# Shaping a nanobody to a bacterial monooxygenase

The target is a bacterial monooxygenase, or possibly one domain of it. Its binding site spans a helical surface, a loop and the strand that follows, mixing hydrophobic side chains with charged ones.

Target sequence: MSLHVVAELRAASGQEDRLRTTLEALIEPSLAEEGAISYQPFVDPNDPRHWVMVEEWTDNDALEAHFRTPHFQHAAKVLEDVLAEPLVVRRLTPA

Starting nanobody (VHH) sequence: EVQLVESGGGLVQAGGSLRLSCVASGIDIDNRQMAWYRQPPGNERDWVATILIGFTFRADSVKGRFTVSRDNAKNTLYLQMNSLEPEDTATYYCWDFDNEIWGQGTLVTVSS

Folding the sequences together gives this model.
């Protein structure tokens, strides 16, 4: 069974564009990873600083490898500067 | 039973360093999302740093001074605090996101 992931991000005030750009830059490299099924950013219609990544990976090992890629490591350093709250990653299975 | 036990706090002079430990039991901390928070006297708990697989996040106020790490063999999360300032005075707690539990906290007092 594949692994579904929801990651929640909230930009600090004034950092909304940097958050968007950083997340958008992750799409293509992440989809090129072995084990990536889908990888898509969403923005909360009620709060433009609140973004949710909805992802699907073949298994947990694929997700762990994703966190170690150079493209994710670079993004994580930028996210440290732009997030108002800690990144929250939830691993889910379909009900 | 899952437990988190913080230690390593104490009185330290401004500019000094401390390393806090959070020993976990009842869970394996390997690859878990965990964090450090702190509660200054008379204030709410503030986020300090989070660790995930392969990377960490830190609050702006502690960037360049604090580092989060873990030792999976000892089932222990660490917070290395350098260049301590009086405003770092707080009770420090570790947090496990999956079980949503806190440790008892360890007090850090930074004097001028």
């Amino acid at each position: 069974m594949s692994l579904h992931v929801v990651a929640e991000l909230r930009a600090a005030s004034g950092q909304e564009d940097r958050l968007r750009t950083t997340l958008e830059a992750l799409i293509e490299p992440s989809l090129a990873e072995e084990g990536a099924i889908s990888y898509q950013p969403f923005v909360d219609p009620n709060d433009p600083r609140h973004w949710v990544m909805v992802e699907e990976w073949t298994d947990n090992d694929a997700l762990e490898a994703h966190f170690r890629t150079p493209h994710f490591q670079h993004a994580a350093k930028v996210l440290e500067d732009v997030l108002a709250e800690p990144l929250v990653v939830r691993r889910l299975t379909p009900a | 039973e899952v437990q988190l036990v913080e230690s390593g706090g104490g009185l330290v002079q401004a500019g000094g360093s401390l390393r806090l430990s959070c020993v976990a039991s009842g869970i394996d901390i390997d690859n878990r999302q965990m964090a450090w928070y702190r509660q200054p006297p008379g204030n709410e708990r503030d986020w300090v740093a989070t660790i995930l697989i392969g990377f960490t996040f830190r609050a702006d106020s502690v960037k360049g001074r604090f580092t989060v790490s873990r030792d999976n063999a000892k089932n222990t999360l660490y917070l290395q605090m350098n260049s301590l300032e009086p405003e770092d005075t707080a009770t420090y707690y570790c947090w496990d996101f999956d079980n949503e539990i806190w440790g008892q906290g360890t007090l850090v007092t930074v004097s001028s």

Numbering is sequential along each chain and follows no antibody scheme. All structures and outcomes here are computed, so experiments might tell a different story.

At the start, the binder's CDR2 loop lies against the helical surface, around target F67, F72 and A76, while CDR1 reaches the backbone of target L87 and V89. Each variant mutates the best binder so far, called the incumbent.

## The strand and the helical surface

Does Q33E in CDR1 strengthen binding to the target? No, predicted binding stays about the same, and the starting design remains the incumbent. Binder Q33 hydrogen-bonds to the backbone of target L87 and V89, whereas glutamate keeps only the V89 bond. The L87 bond therefore seems dispensable here.

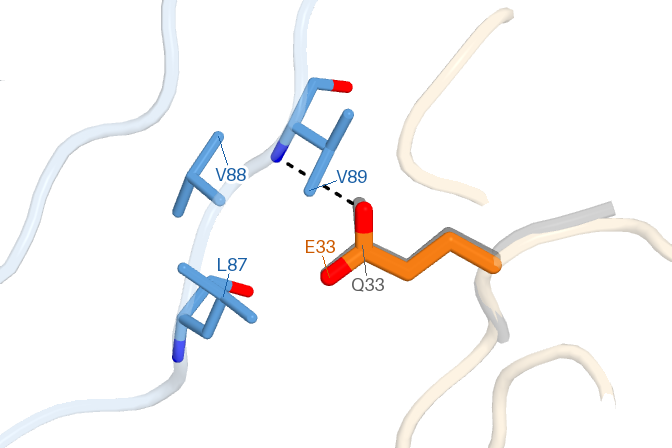
Q33E beside target L87, V88 and V89, with the old side chain gray, the new one orange and target residues blue. Here and below, any dashes link polar atoms that lie close in one sampled model; the text follows the consensus of the predictions, so the two can differ.

Does the variant with I53R and R58H, both in CDR2, gain or lose affinity? It loses predicted affinity and is dropped. Binder I53 rests against target E64 and R68, and binder R58 forms a salt bridge with target E80. The variant cannot be placed reliably, but a shorter, mostly uncharged histidine would probably give up that bridge.

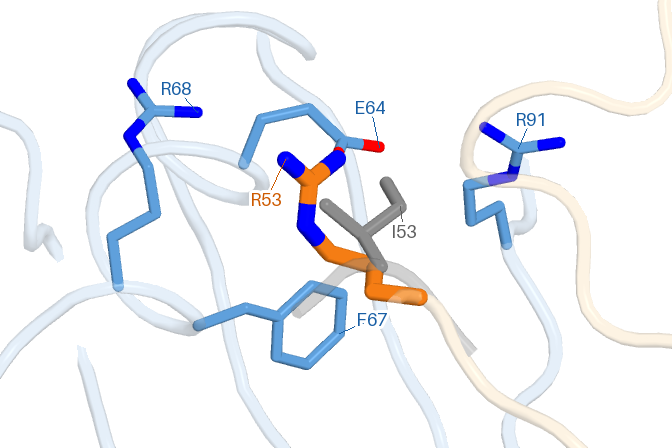
I53R with target E64, F67, R68 and R91.

Do F57W and R58K do anything to binding at all? Yes, they are predicted to weaken it, so neither is kept. Binder F57 sits among target A76, L79, E80 and L87. Tryptophan may crowd that space, and lysine may keep arginine's charge without matching its reach, though no dependable structure confirms either idea.

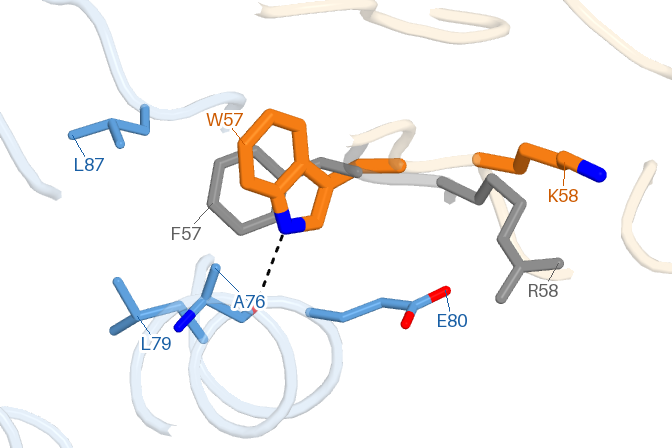
F57W and R58K with target A76, L79, E80 and L87.

Would you expect I53F and F55Y in CDR2 to push affinity up or down? Up, by prediction, and this variant becomes the incumbent. Binder F53 keeps isoleucine's contacts with target E64 and R68 and adds target F67.

Binder Y55 stays against target F67, F72 and A76, trades target L87 for Q73, and hydrogen-bonds to the F67 backbone, which phenylalanine's side chain cannot do. These gains appear to outweigh a lost backbone hydrogen bond from binder R58 to target E80, although neither mutation can take the credit alone.

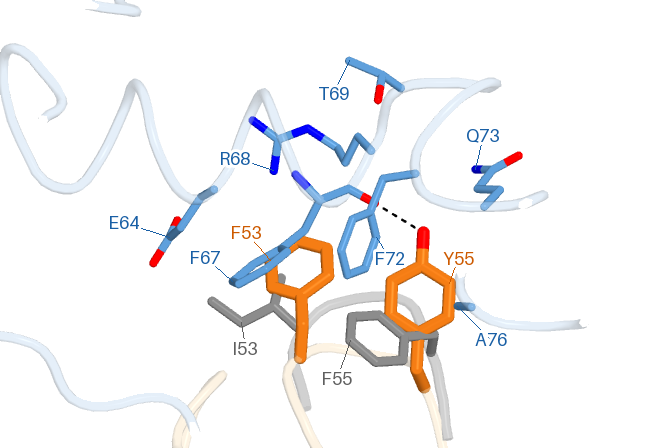
I53F and F55Y among target E64, F67, R68, F72, Q73 and A76.

Does F53W with the reversion Y55F help or hurt? It hurts predicted binding badly, and the incumbent stands. The reversion removes the hydroxyl that bonds to the backbone of target F67, while tryptophan may be too broad to lie against target E64, F67 and R68. How the variant would sit is unresolved.

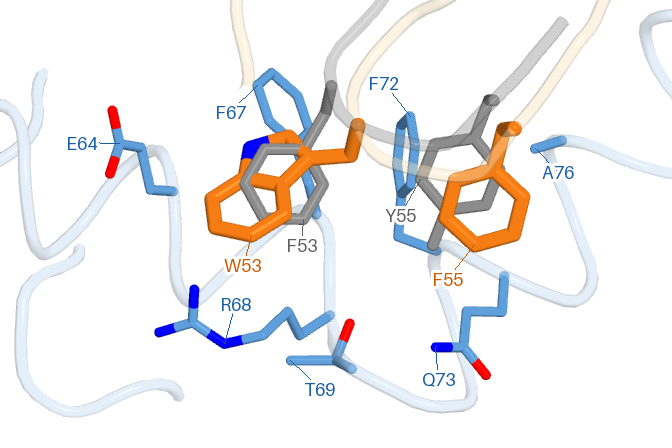
F53W and Y55F near target E64, F67, R68 and F72.

## Around the helical surface

Do N31Q in CDR1 and T50I in CDR2 strengthen binding? No, modelled binding gets far weaker, and both are discarded. Binder N31 hydrogen-bonds to target E64, and binder T50 just grazes target P86 and L87. No trustworthy complex emerges, but a longer amide could misalign the bond, and isoleucine could crowd the target's loop.

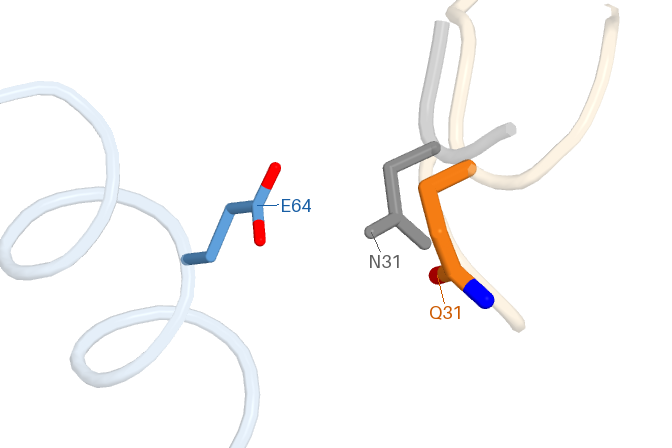
N31Q beside target E64.

Does pairing F53W with D98I in CDR3 gain or lose affinity? It loses a great deal in the prediction and is set aside. Binder D98 only brushes target V89 and R91, and the new contacts are uncertain. Tryptophan has now displaced binder F53 in two poor variants, which casts suspicion on it without isolating it.

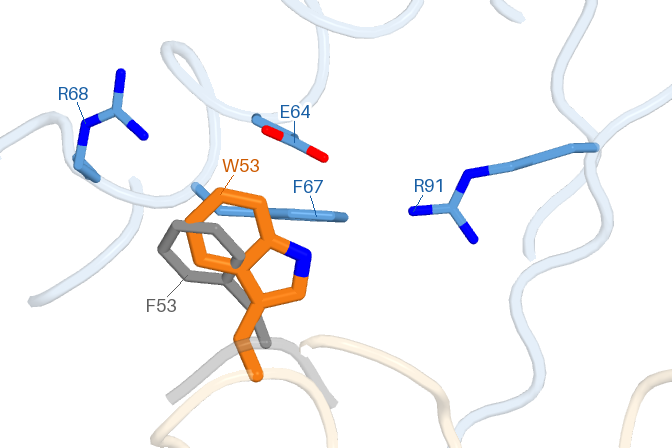
F53W with target E64, F67, R68 and R91.

Do F53L, Y55K and F97Y affect binding at all? Yes, they sharply weaken computed binding, and none is retained. Two rings leave the surface around target F67, one replaced by a charge that probably suits it poorly. In CDR3, a hydroxyl joins the ring that lay against target V88. Without a reliable structure, the cause stays open.

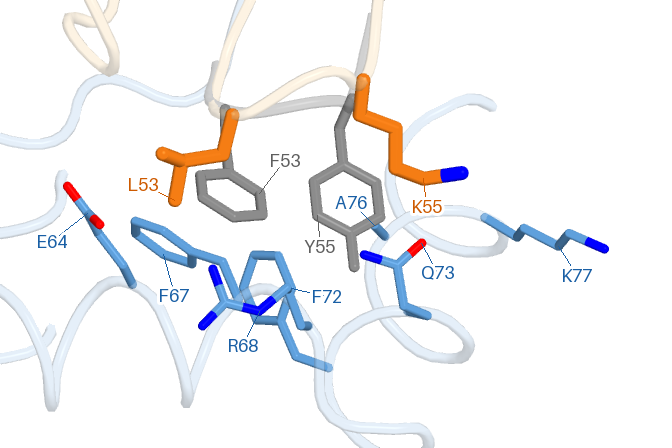
F53L and Y55K near target F67, R68, F72, A76 and K77.

Which way do N31G and F53G push affinity? Far down, according to the model, so the incumbent holds. Glycine has no side chain to bond with target E64 or cover target F67 and R68. It may also loosen both binder loops, though the variant's placement is too uncertain to tell.

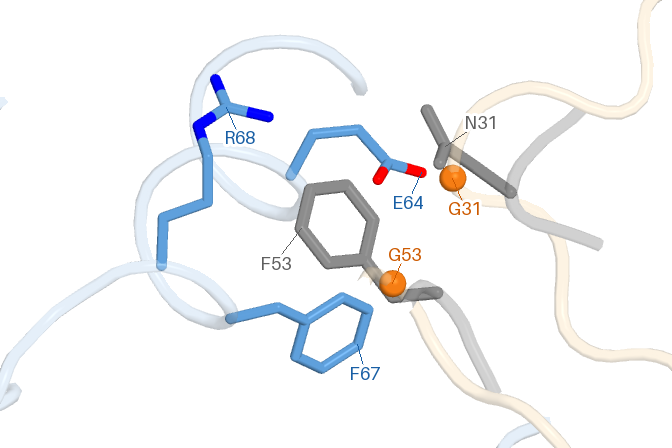
N31G and F53G with target E64, F67 and R68.

Does Y55L with F97M help or hurt? It hurts predicted binding, and both are left behind. Binder L55 still meets target F67 and F72 but loses Q73, A76 and the backbone hydrogen bond. Binder F53 also slips off target R68. Since methionine preserves the contact with target V88, thinner coverage of the helical surface is a plausible explanation.

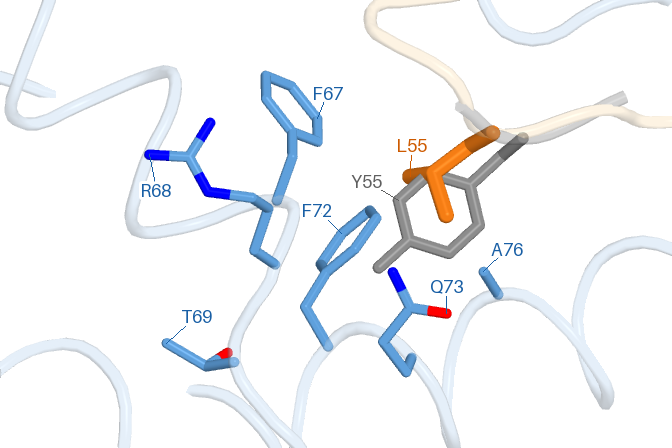
Y55L among target F67, F72, Q73 and A76.

## From the strand to the aromatic patch

Does E100K in CDR3 strengthen binding? No, computed binding is about unchanged, and the incumbent keeps its glutamate. A salt bridge with target R90 gives way to two neighbouring positive charges. That sounds costly, so the result suggests this pairing matters little, perhaps because water screens it.

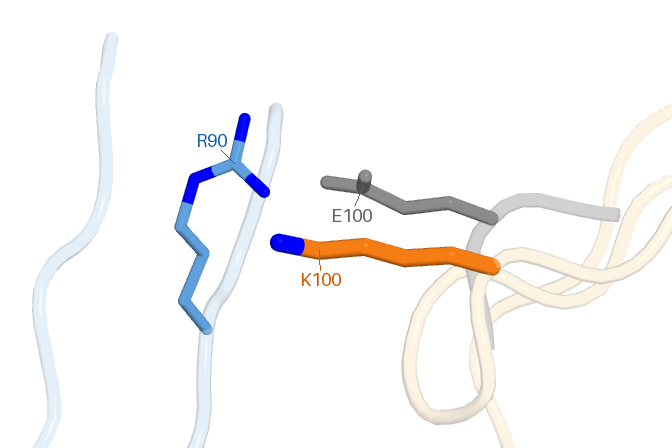
E100K beside target R90.

Does the variant combining Q33E with L52M in CDR2 gain or lose affinity? It gains predicted affinity and takes over as incumbent. Binder L52 touched target F67 and V89, while the more flexible methionine reaches target F67 and F72.

Binder E33 keeps the backbone bond to target V89 but loses target L87 and V88, and binder F97 picks up target P86. Q33E alone was neutral earlier, which points toward methionine fitting the aromatic patch, although that comparison used a different incumbent.

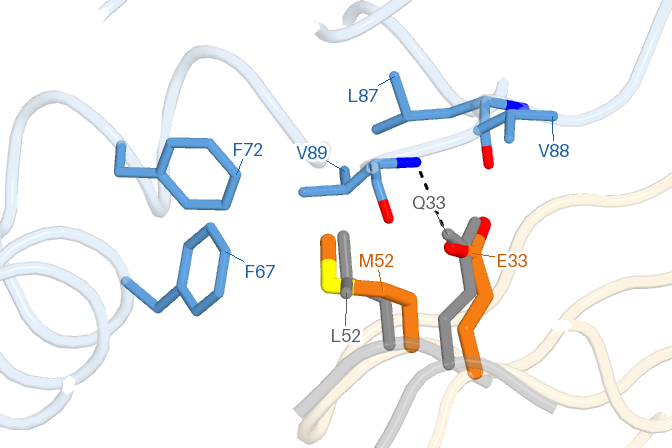
L52M and Q33E with target F67, F72, L87, V88 and V89.

Do F53Q, R58Y and F97N make any difference to binding? Yes, they weaken it in the model and are not adopted. Binder Q53 retains only target F67, binder Y55 stops packing against that residue, and binder Y58 finds no lasting partner where arginine skimmed target E80.

Binder N97 exchanges packing against target P86 and V88 for hydrogen bonds to target V89 and R90. Binder M52 also gains target L87, and binder K63 bonds to the backbone of target E80. Apparently these additions do not repay the lost aromatic packing.

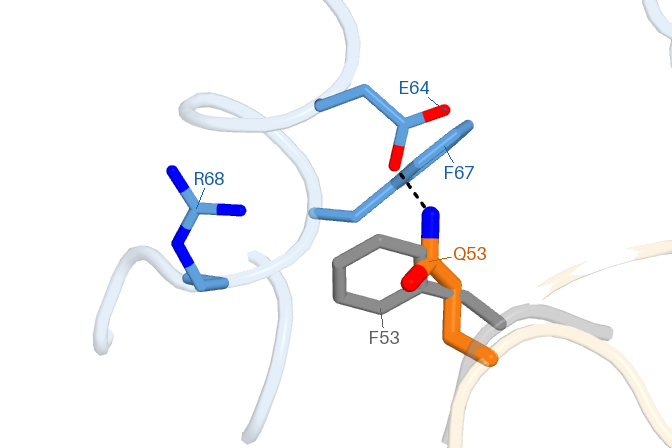
F53Q with target E64, F67 and R68.

## The target's loop and its neighbours

Would you say T50S moves affinity up or down? Up, in the prediction, and serine joins the incumbent. Both side chains make only glancing contact with target P86, so direct contacts do not explain the gain. Binder E33 now rests against target V88, hinting that removing a methyl group lets the surfaces settle together.

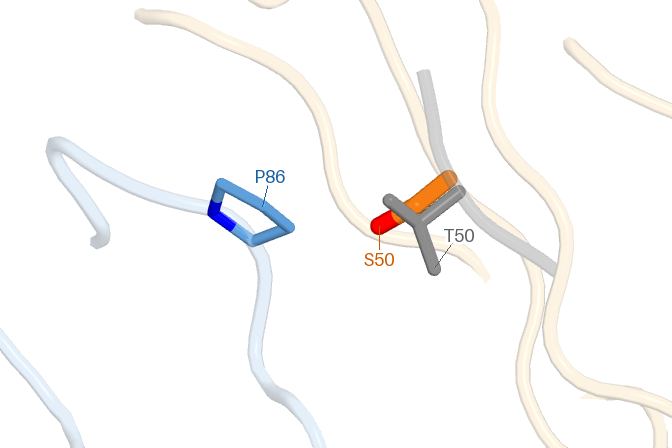
T50S beside target P86.

Does F57Y help or hurt? It hurts modelled binding, so phenylalanine stays. Either ring touches target L79, L83 and L87, leaving no lost contact to blame. A likely reason is that a hydroxyl among leucines sheds water without finding a hydrogen-bond partner.

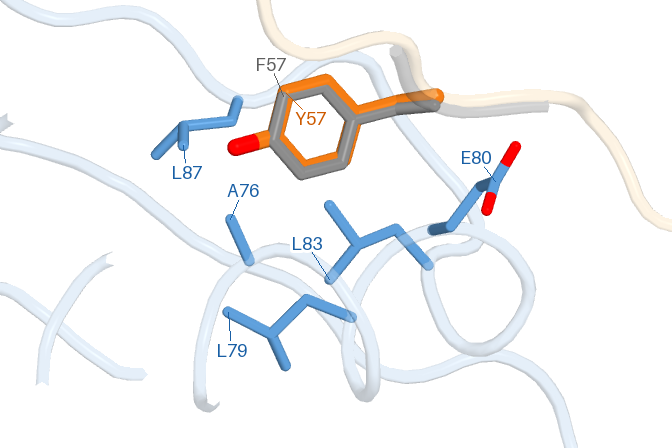
F57Y among target A76, L79, E80, L83 and L87.

Do M52A and R58M strengthen binding? No, it is predicted to become much weaker, and the incumbent is unchanged. Alanine is probably too short to replace binder M52 against target F67, F72 and V89. Methionine cannot reproduce the salt bridges that binder R58 now makes with target E80 and D81. Either loss could matter, and the variant has no clear bound arrangement.

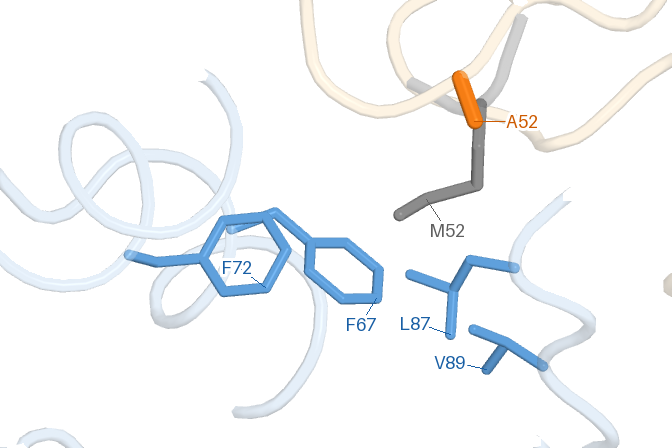
M52A with target F67, F72, L87 and V89.

Does the variant carrying S50Y, Y55L and R58H gain or lose affinity? Its computed affinity falls steeply, and it is discarded. Its geometry is unsettled, but there are several suspects. Tyrosine brings bulk beside target P86, leucine cannot hydrogen-bond to the backbone of target F67, and histidine is a poor charge partner for target E80 and D81.

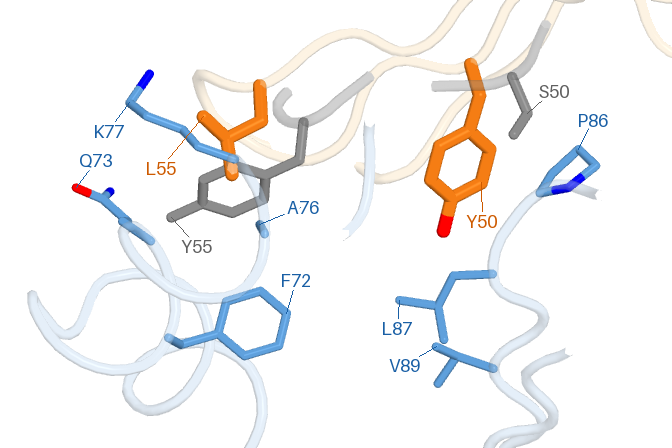
S50Y and Y55L near target F72, Q73, A76, P86 and L87.

Do R32D in CDR1, plus F97I and E100R in CDR3, change binding at all? Yes, they are predicted to strengthen it, and all three are kept. Binder I97 preserves the packing against target P86 and V88, and its backbone gains a hydrogen bond to target R90.

Binder position 32 has no stable target contact before or after. Binder R100 brings a like charge near target R90, where the incumbent's glutamate had no steady contact, and binder T56 loses a hydrogen bond to target E80. The new backbone bond may explain the gain, but the mutations' effects cannot be separated.

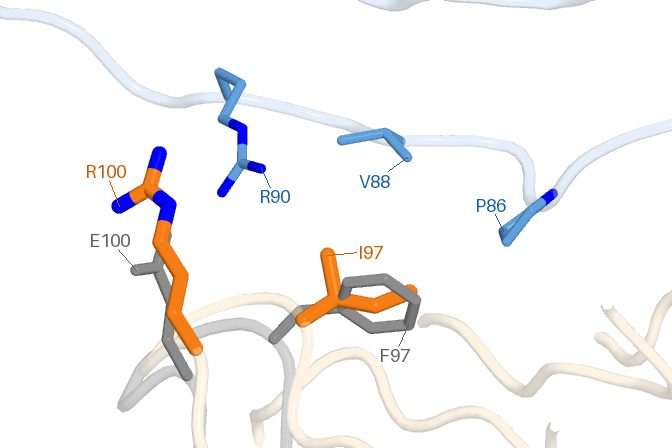
F97I and E100R with target P86, V88 and R90.

## The whole interface

The best design carries R32D, Q33E, T50S, L52M, I53F, F55Y, F97I and E100R. It is predicted to bind far better than the start, with a confidently modelled interface.

Final sequence: EVQLVESGGGLVQAGGSLRLSCVASGIDIDNDEMAWYRQPPGNERDWVASIMFGYTFRADSVKGRFTVSRDNAKNTLYLQMNSLEPEDTATYYCWDIDNRIWGQGTLVTVSS

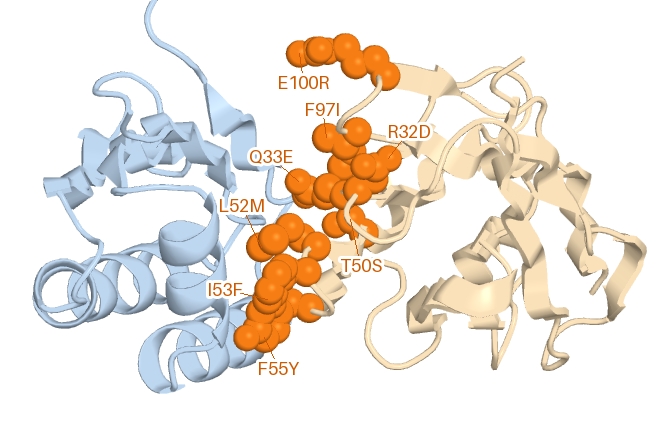
The final complex, with the target pale blue, the binder pale orange and side chains that differ from the start as orange spheres.

The predictions favor a binder whose CDR2 covers the target's hydrophobic surface. That means a flexible methionine at binder position 52 against target F67 and F72, phenylalanine at 53 across target E64, F67 and R68, and tyrosine at 55 to combine packing with a bond to the target's backbone. Binder position 57 does best with a plain phenyl ring among the target's leucines, 50 with a small serine, and 58 with arginine near target E80 and D81.

Along the loop and strand, the favored design lays framework W47 against target L83 through P86. It has a hydrogen-bonding side chain at binder position 33 for the backbone of target V89, and a hydrophobic one at 97 for target P86 and V88. Charge matching at binder position 100 seems unimportant.

The predictions argue directly against a hydroxyl on the ring at binder position 57. They also disfavor bulk at 50, alanine at 52, tryptophan or glycine at 53, nonaromatic residues at 55, and replacing binder N31 or R58, although those warnings rest on mutations made in combination.